Scientist: What surface does this minibinder cover? The target is an inner membrane protein from Enterobacterales.

Target sequence: MILWKTHLTVSWFTQLFSTLFYVTFEIALLLFPWSPNFIYIWVPSLFLLIIGWYFSQRNINRIKGDLILLNDNRVQWKLHEWRLAKRPWISRFGARLTLESALNNKQITLWVAFDSMAENDWRNFSQLLMQYPDI

Starting binder: SNEAEYQELDYLLDTSQAMYRRYHAEQPDMSPEEREEFTRESEAQYRVDDARYDAVLPRVEAARAAQ

The two are predicted to dock like this:
């Protein structure tokens, strides 16, 4: 039985927060007074931060598609059926769902930001998640 | 119009739901080896269907935004 259906889009808030996080660390590395003996450490660290930011943006861009809440703590995300492994963490900025695959018991974490859907849909979605039974 | 894209998305969702209904009906009688084989076969088919889903989803989203 379908309890709720929504269409997720890529969240600009999540993209912005991730970008600010990595930019802050880049600025900190550039402003830190490194000794000349340690230049070979902090230069690779800058490169790793850029790589980290790229993968973060790539992962955020994958959070789009249809999310369907089913009865009995089941969730359909895209084409796969998942089960809520833990009680959802809910805040005014978003919800964190821990999902376990019905087929192979692999777990993923899905971040559903408040701006990934229409405002009225977010209110209904968050209220429904608060009403889900204990896992 | 974008009727073909909506029909493709609905087809992919319905096919997935049918596979999961079959899995839930058959799982109690499956041995561990049969379960793994079913999962392996299903995952091979899902790789194809996930690619189709990823290809059609942006066109459906563009159609919704144009309304």
């Amino acid at each position: 039985m379908i309890l709720w259906k929504t269409h997720l889009t890529v969240s600009w808030f999540t993209q912005l927060f991730s970008t600010l996080f990595y930019v802050t660390f880049e600025i900190a590395l550039l402003l830190f007074p490194w000794s000349p003996n340690f230049i070979y450490i902090w230069v690779p660290s800058l490169f790793l931060l850029i790589i980290g930011w790229y993968f973060s943006q790539r992962n955020i861009n994958r959070i789009k598609g249809d999310l369907i809440l089913l009865n009995d703590n089941r969730v359909q995300w895209k084409l796969h059926e998942w089960r809520l492994a833990k009680r959802p963490w809910i805040s005014r900025f978003g919800a964190r769902l821990t999902l376990e695959s019905a087929l192979n018991n692999k777990q993923i974490t899905l971040w559903v930001a408040f701006d990934s859907m229409a405002e009225n849909d977010w209110r209904n979605f968050s209220q429904l998640l608060m009403q889900y039974p204990d896992i | 119009s974008n009727e073909a894209e909506y029909q493709e998305l609905d087809y992919l969702l319905d096919t997935s739901q049918a596979m999961y209904r079959r899995y839930h009906a058959e799982q109690p009688d499956m041995s561990p080896e049969e379960r793994e084989e079913f999962t392996r076969e299903s995952e091979a088919q899902y790789r194809v269907d996930d690619a189709r889903y990823d290809a059609v989803l942006p066109r459906v989203e563009a159609a919704r935004a144009a309304q």

Colleague: Its two helices cover a patch of strands and loops. The target's loop residues Lys78 and Leu79 lead into His80 and Glu81 on a strand, with Asp66 and Gln76 nearby and another loop presenting Leu103. Nothing here has been assayed; the structures and every effect on binding are a model's predictions. Each trial edits the incumbent, the best binder so far.

Scientist: What's the likely effect of Tyr53 to Phe?

Colleague: Likely a large loss in binding. On helix 2, Tyr53 rests against the target's Lys78 and Leu79 and hydrogen-bonds to the backbone of Asp66. Phe lacks only the hydroxyl, yet the variant has no reliable placement on the target, which suggests that bond is an anchor.

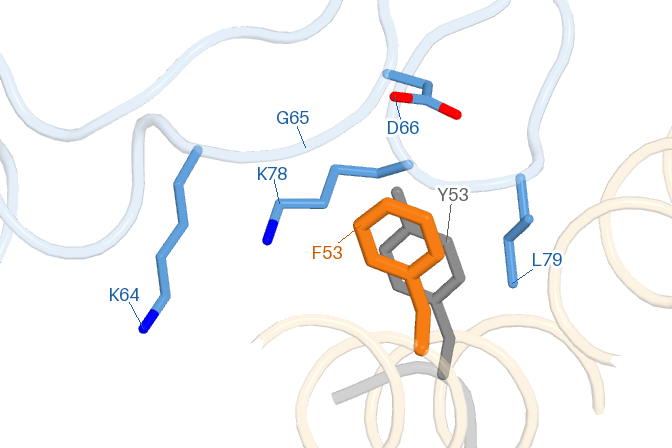
Tyr53 to Phe near the target's Asp66, Lys78 and Leu79, with the old side chain gray, the new one orange and target residues blue. Throughout, dashed lines are the polar contacts of just the one model drawn; the text follows the consensus of the predictions, so the two can differ.

Scientist: Does Leu12 to Phe weaken binding?

Colleague: Yes, severely, according to the prediction. Leu12, on helix 1, lies against the target's Leu79. With Phe there, the binding arrangement becomes uncertain. Both side chains are hydrophobic, so the trouble may be the ring's size and shape.

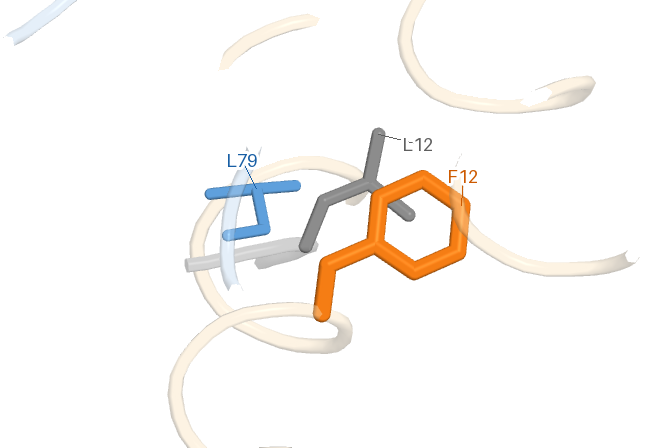
Leu12 to Phe beside the target's Leu79.

Scientist: Is Asp50 to Leu with Tyr53 to Ile something I'd regret ordering, binding-wise?

Colleague: Probably; predicted binding gets far worse, and no convincing complex emerges. Asp50, on helix 2, touches and hydrogen-bonds to the target's His80. The new aliphatic side chains can supply neither that bond nor the tyrosine's bond to the target's Asp66, though this trial cannot divide the blame.

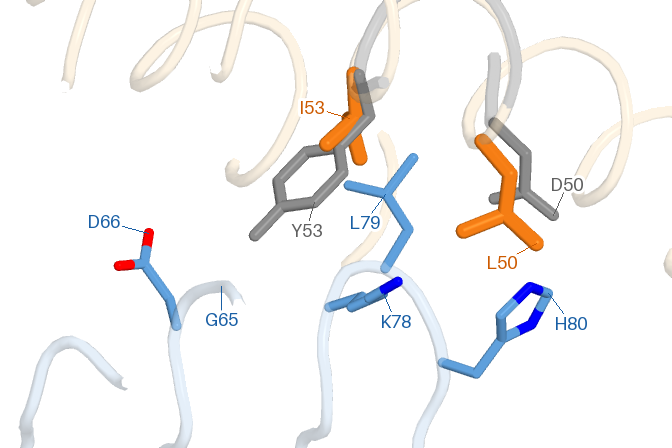
Asp50 to Leu and Tyr53 to Ile, overlaid on the incumbent's pose, near the target's Asp66, Leu79 and His80.

Scientist: Is this binder improved by Gln17 to Arg?

Colleague: It appears so; modelled binding strengthens, and this becomes the incumbent. On helix 1, Arg keeps glutamine's hydrogen bond to the target's Gln76 and also reaches its Ile2. Elsewhere, binder Asp10 gains a salt bridge with target Lys5 and binder Leu13 meets target Asp66, while binder Glu43 loses its hydrogen bond to target Asn104. The gains along helix 1 plausibly outweigh that loss.

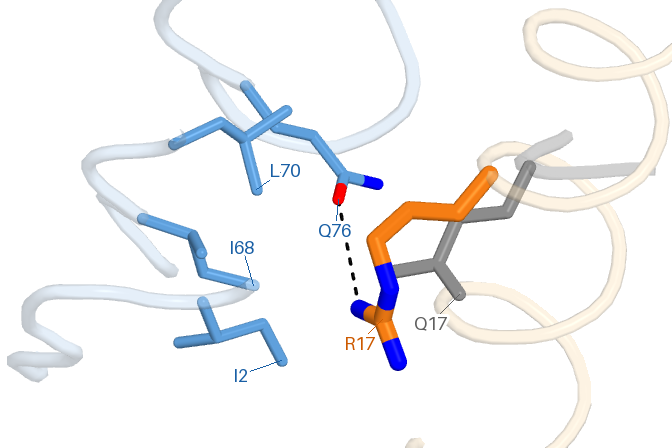
Gln17 to Arg among the target's Ile2, Ile68, Leu70 and Gln76.

Scientist: How is the thermodynamic favourability of binding affected by Asp10 to Gly?

Colleague: It is predicted to go down. Glycine gives up the salt bridge with the target's Lys5, and binder Tyr53 loses its bond to the target's Asp66 backbone. New contacts, including one from binder His24 to target Arg74, apparently fail to compensate. Glycine may also loosen the helix.

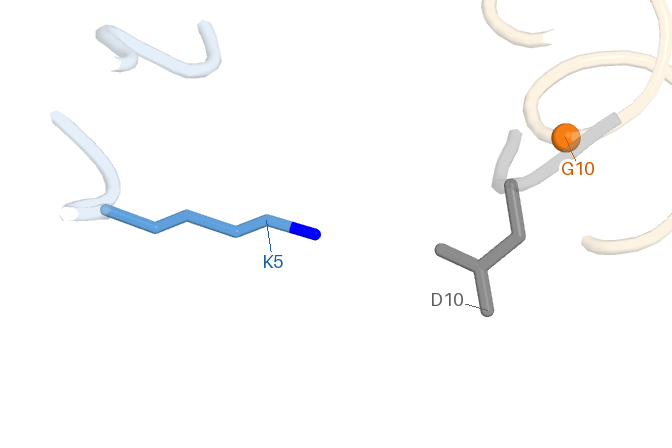
Asp10 to Gly beside the target's Lys5.

Scientist: What's the likely effect of Tyr20 to Lys?

Colleague: Likely a steep loss in binding. From helix 1, Tyr20 nestles among the target's His80, Glu81, Ala102 and Leu103 and hydrogen-bonds to the Glu81 backbone. The Lys variant cannot be placed with confidence, perhaps because a thin, charged chain is a poor substitute for a broad ring.

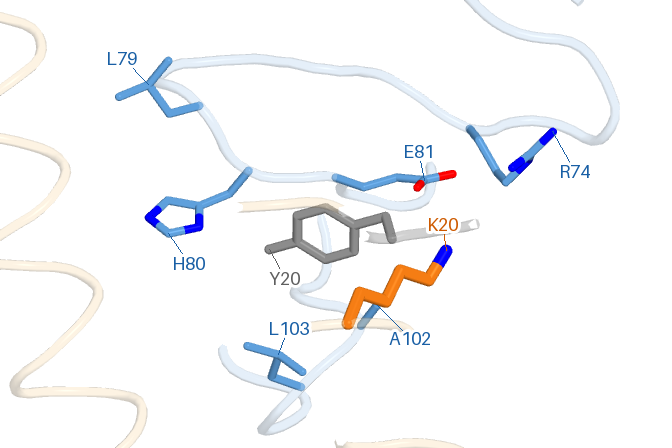
Tyr20 to Lys near the target's His80, Glu81, Ala102 and Leu103.

Scientist: Does Ser16 to Phe together with Tyr20 to Lys weaken binding?

Colleague: Yes, the expected loss is large, with no dependable bound structure. Ser16, on helix 1, sits against the target's Leu79 and hydrogen-bonds to its backbone, which a Phe side chain cannot do. Since Lys alone is already so damaging, this shows only that Phe offers no rescue.

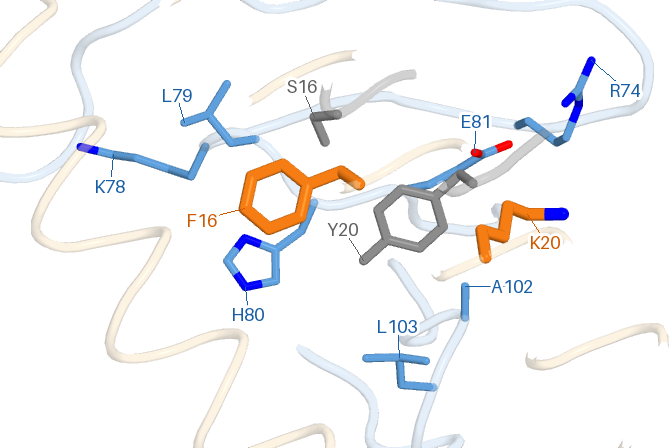
Ser16 to Phe and Tyr20 to Lys near the target's Leu79, His80, Glu81 and Leu103.

Scientist: Would I regret ordering Ser16 to Tyr?

Colleague: Probably; computed binding gets much worse. Binder Tyr20 is intact this time, yet the model finds no trustworthy fit. Serine's short reach to the target's Leu79 backbone suggests a tight space, where a hydroxyl on a bulky ring cannot do the same job.

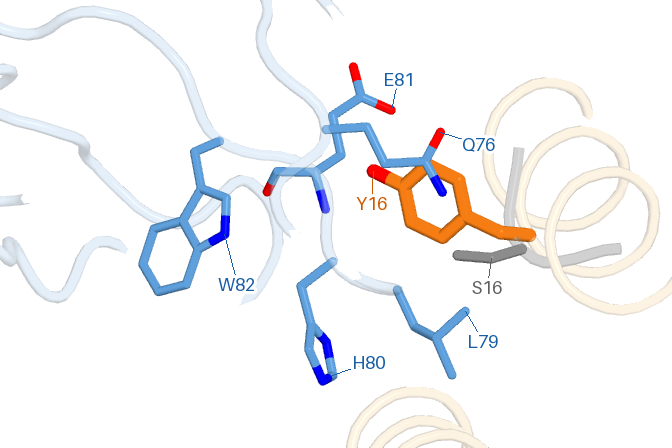
Ser16 to Tyr, overlaid on the incumbent's pose, near the target's Gln76, Leu79, His80 and Trp82.

Scientist: Is the binder improved by Leu9 to Arg plus Tyr46 to Leu?

Colleague: It appears so, by a large predicted margin, and both edits join Arg17 in the incumbent. On helix 1, Leu9 only grazes the target's Asp66, whereas Arg forms a salt bridge with it, despite approaching the target's positive Lys5. On helix 2, Tyr46 contacts the target's His80 and Leu103, while Leu contacts Leu79 and His80. Binder Leu12 and Leu13 also settle against target Leu79. Charge pairing and closer packing could each help, but neither edit is tested alone.

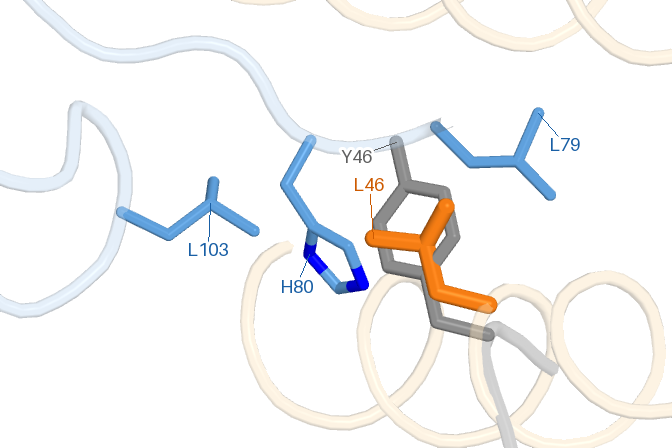
Tyr46 to Leu near the target's Leu79, His80 and Leu103.

Scientist: How does Glu5 to Asp affect the thermodynamic favourability of binding?

Colleague: It goes up in the model, so Asp5 is carried forward. Neither residue at this helix 1 position has a lasting contact with the target. Binder Arg9 no longer sits close to target Lys5, which may ease repulsion, and binder Glu61 stops packing against target His7. Direct contacts don't explain the gain.

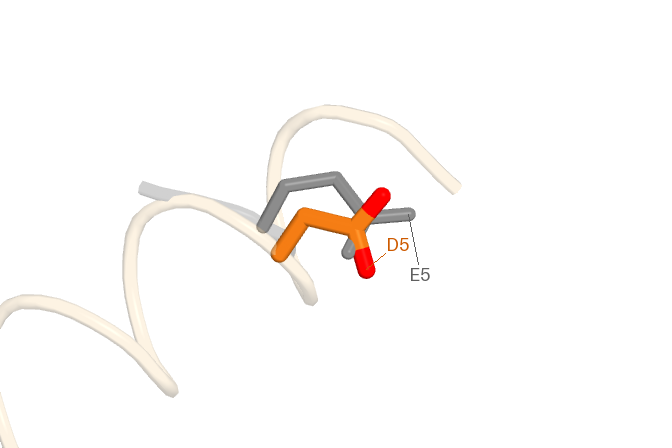
Glu5 to Asp, with no target residue close enough to draw.

Scientist: What's the likely effect of Ser42 to Ala?

Colleague: Likely no real change in binding, so the incumbent stays. Either residue on helix 2 merely brushes the target's Leu103, suggesting that this hydroxyl contributes little.

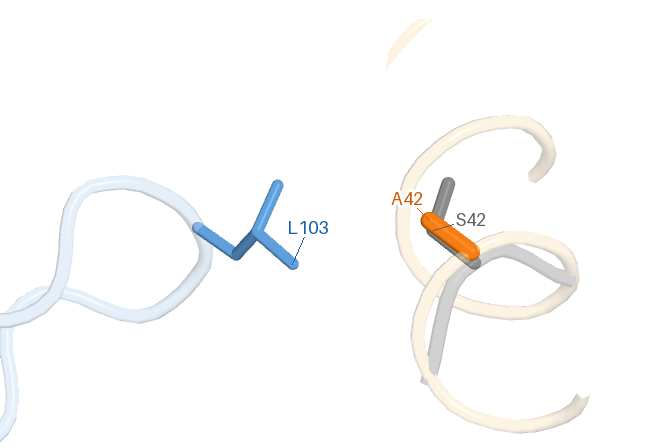
Ser42 to Ala beside the target's Leu103.

Scientist: Does Tyr53 to Phe weaken binding in the present incumbent?

Colleague: Yes, predicted binding falls sharply. Here the ring still lies against the target's Lys78 and Leu79, but hydrogen bonding to Asp66, both backbone and side chain, disappears. Binder Leu13 also loses contact with target Lys78. Ring packing seems insufficient without the hydroxyl.

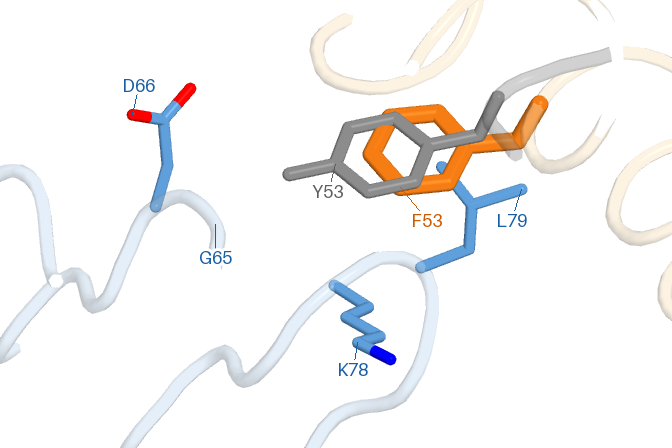
Tyr53 to Phe near the target's Gly65, Asp66, Lys78 and Leu79.

Scientist: Is Tyr20 to Phe something I'd regret ordering?

Colleague: Not really; expected binding is about the same, and the incumbent keeps Tyr. Phe loses the bond to the target's Glu81 backbone but still fits among His80, Glu81, Ala102 and Leu103. Set beside the Lys result, this suggests that the ring matters here and the hydroxyl is dispensable, unlike at binder position 53.

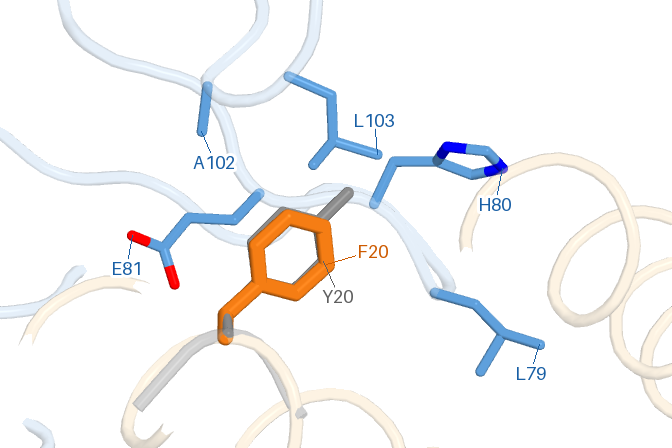
Tyr20 to Phe among the target's His80, Glu81, Ala102 and Leu103.

Scientist: Is the binder improved by Leu46 to Phe with Leu57 to Met?

Colleague: It appears not; modelled binding worsens. Phe46 keeps contact with the target's His80 but loses Leu79. Farther along helix 2, Leu57 lies against the target's Lys64 and Gly65, whereas Met shifts to His7. A hydrogen bond from binder Glu43 to target Asn104, present again in the incumbent, also goes. Either edit could be responsible.

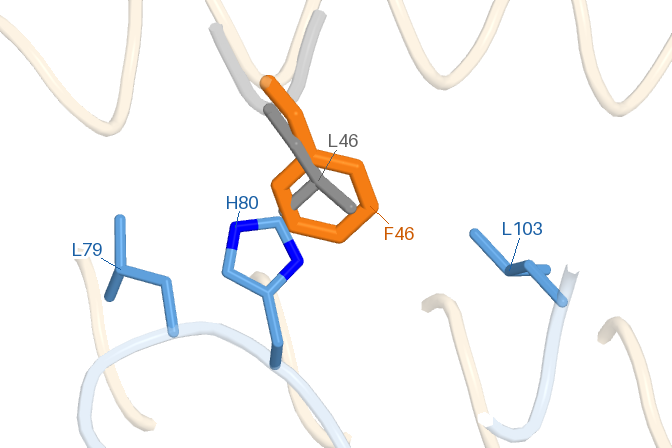
Leu46 to Phe near the target's Leu79, His80 and Leu103.

Scientist: How is the thermodynamic favourability of binding affected by Asp50 to Gln?

Colleague: It is essentially unaffected in the prediction, so Asp stays. Gln gives up the hydrogen bond to the target's His80 and only skims Lys78, Leu79 and His80. Binder Leu12 and Leu13 lose target Leu79, while binder Arg17 gains target Leu70. The contacts don't readily explain the tie, but the His80 bond looks optional.

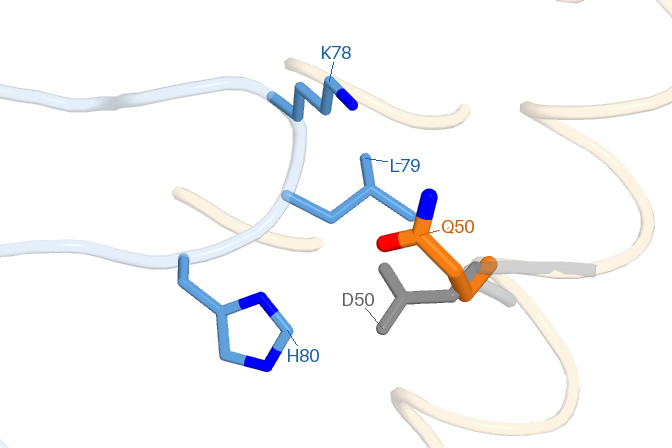
Asp50 to Gln near the target's Lys78, Leu79 and His80.

Scientist: What's the likely effect of Tyr53 to Thr?

Colleague: Likely a major loss in binding, with no well-defined complex. Thr has a hydroxyl, but is presumably too short to reach the target's Asp66 or to cover Lys78 and Leu79 as the ring does.

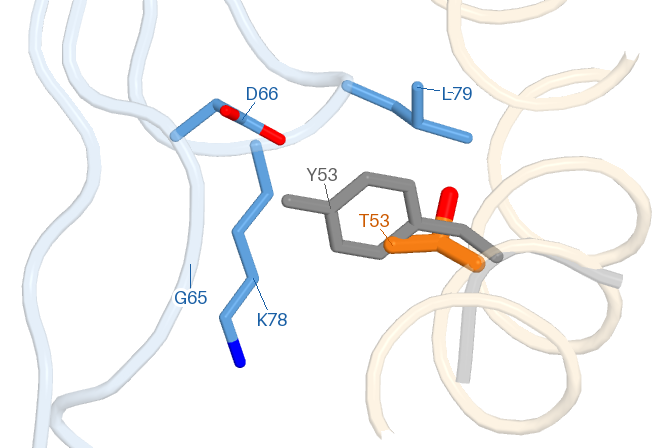
Tyr53 to Thr, overlaid on the incumbent's pose, near the target's Asp66, Lys78 and Leu79.

Scientist: Does Thr39 to Met weaken binding?

Colleague: No, computed binding looks unaffected, and the incumbent stands. On helix 2, Thr39 touches the target's Leu103, while Met leans on neighbouring Asn104. Binder Arg35 gains a hydrogen bond to the target's Leu103 backbone, so this may be an even trade.

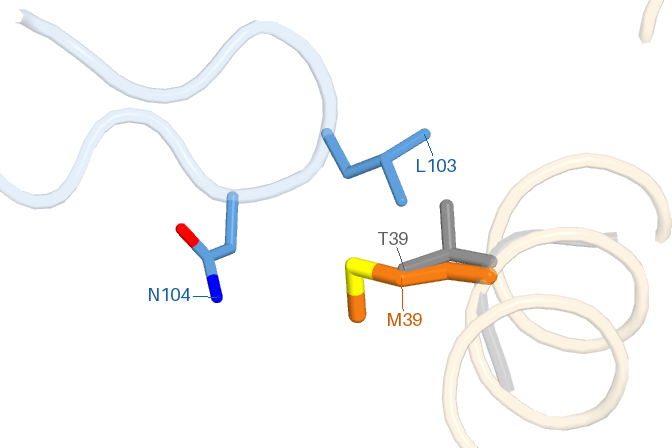
Thr39 to Met beside the target's Leu103 and Asn104.

Scientist: Would I regret ordering Arg17 to Thr, binding-wise?

Colleague: Probably; binding is predicted to get worse. Thr still hydrogen-bonds to the target's Gln76, but binder Leu13 loses its backbone bond to that residue and its contact with target Lys78. Gln, Thr and Arg all bond to Gln76, so arginine's advantage may lie in how it seats the surrounding helix.

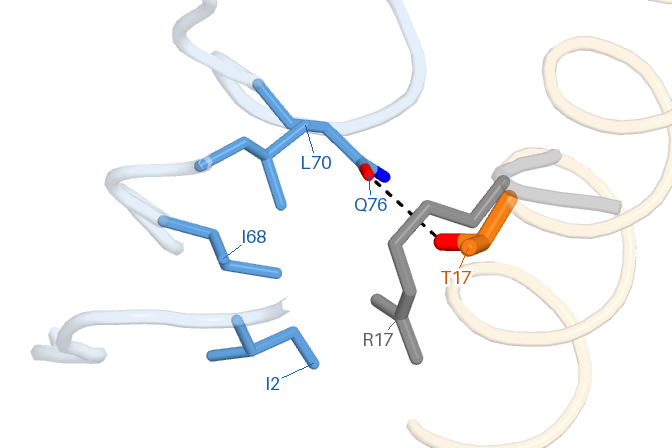
Arg17 to Thr among the target's Ile2, Ile68, Leu70 and Gln76.

Scientist: Which design comes out best overall?

Colleague: The one carrying Glu5 to Asp, Leu9 to Arg, Gln17 to Arg and Tyr46 to Leu. It is predicted to bind far better than the start, with a confidently modelled interface.

Final binder: SNEADYQERDYLLDTSRAMYRRYHAEQPDMSPEEREEFTRESEAQLRVDDARYDAVLPRVEAARAAQ

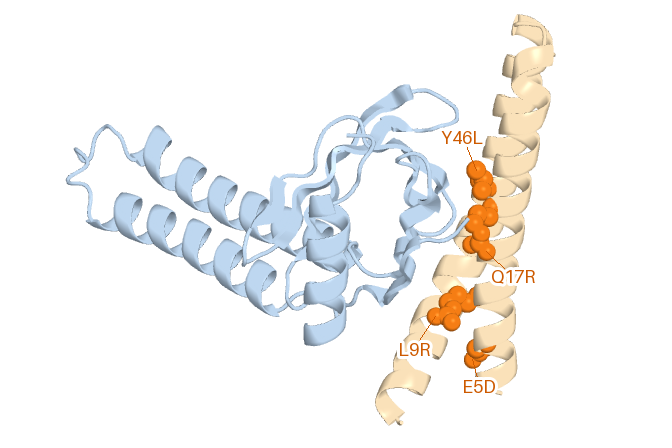
The whole final complex, with the target pale blue, the binder pale orange and side chains that differ from the start as orange spheres.

Scientist: So what does this target want from a binder?

Colleague: The predictions favour hydrophobic packing around the target's Leu79 and His80, secured by polar contacts. Binder position 53 wants Tyr, whose ring covers the target's Lys78 and Leu79 while its hydroxyl reaches Asp66. Position 20 wants an aromatic ring, either Tyr or Phe. Beside target Leu79, the preferred binder residues are a small Ser at 16 and Leu at 12.

They also favour Arg at 17 facing target Gln76, Asp over Gly at 10, and Asp over Glu at 5, the last for no clear structural reason. Arg at 9, opposite target Asp66, and Leu at 46 are supported as a pair. Ala at 42, Met at 39 and Gln at 50 are each tolerated without benefit.

The edits to avoid, on these predictions, are bulky rings at 12 or 16, Lys at 20, Gly at 10, Thr at 17, Phe at 46 combined with Met at 57, and anything that takes the ring or the hydroxyl from position 53.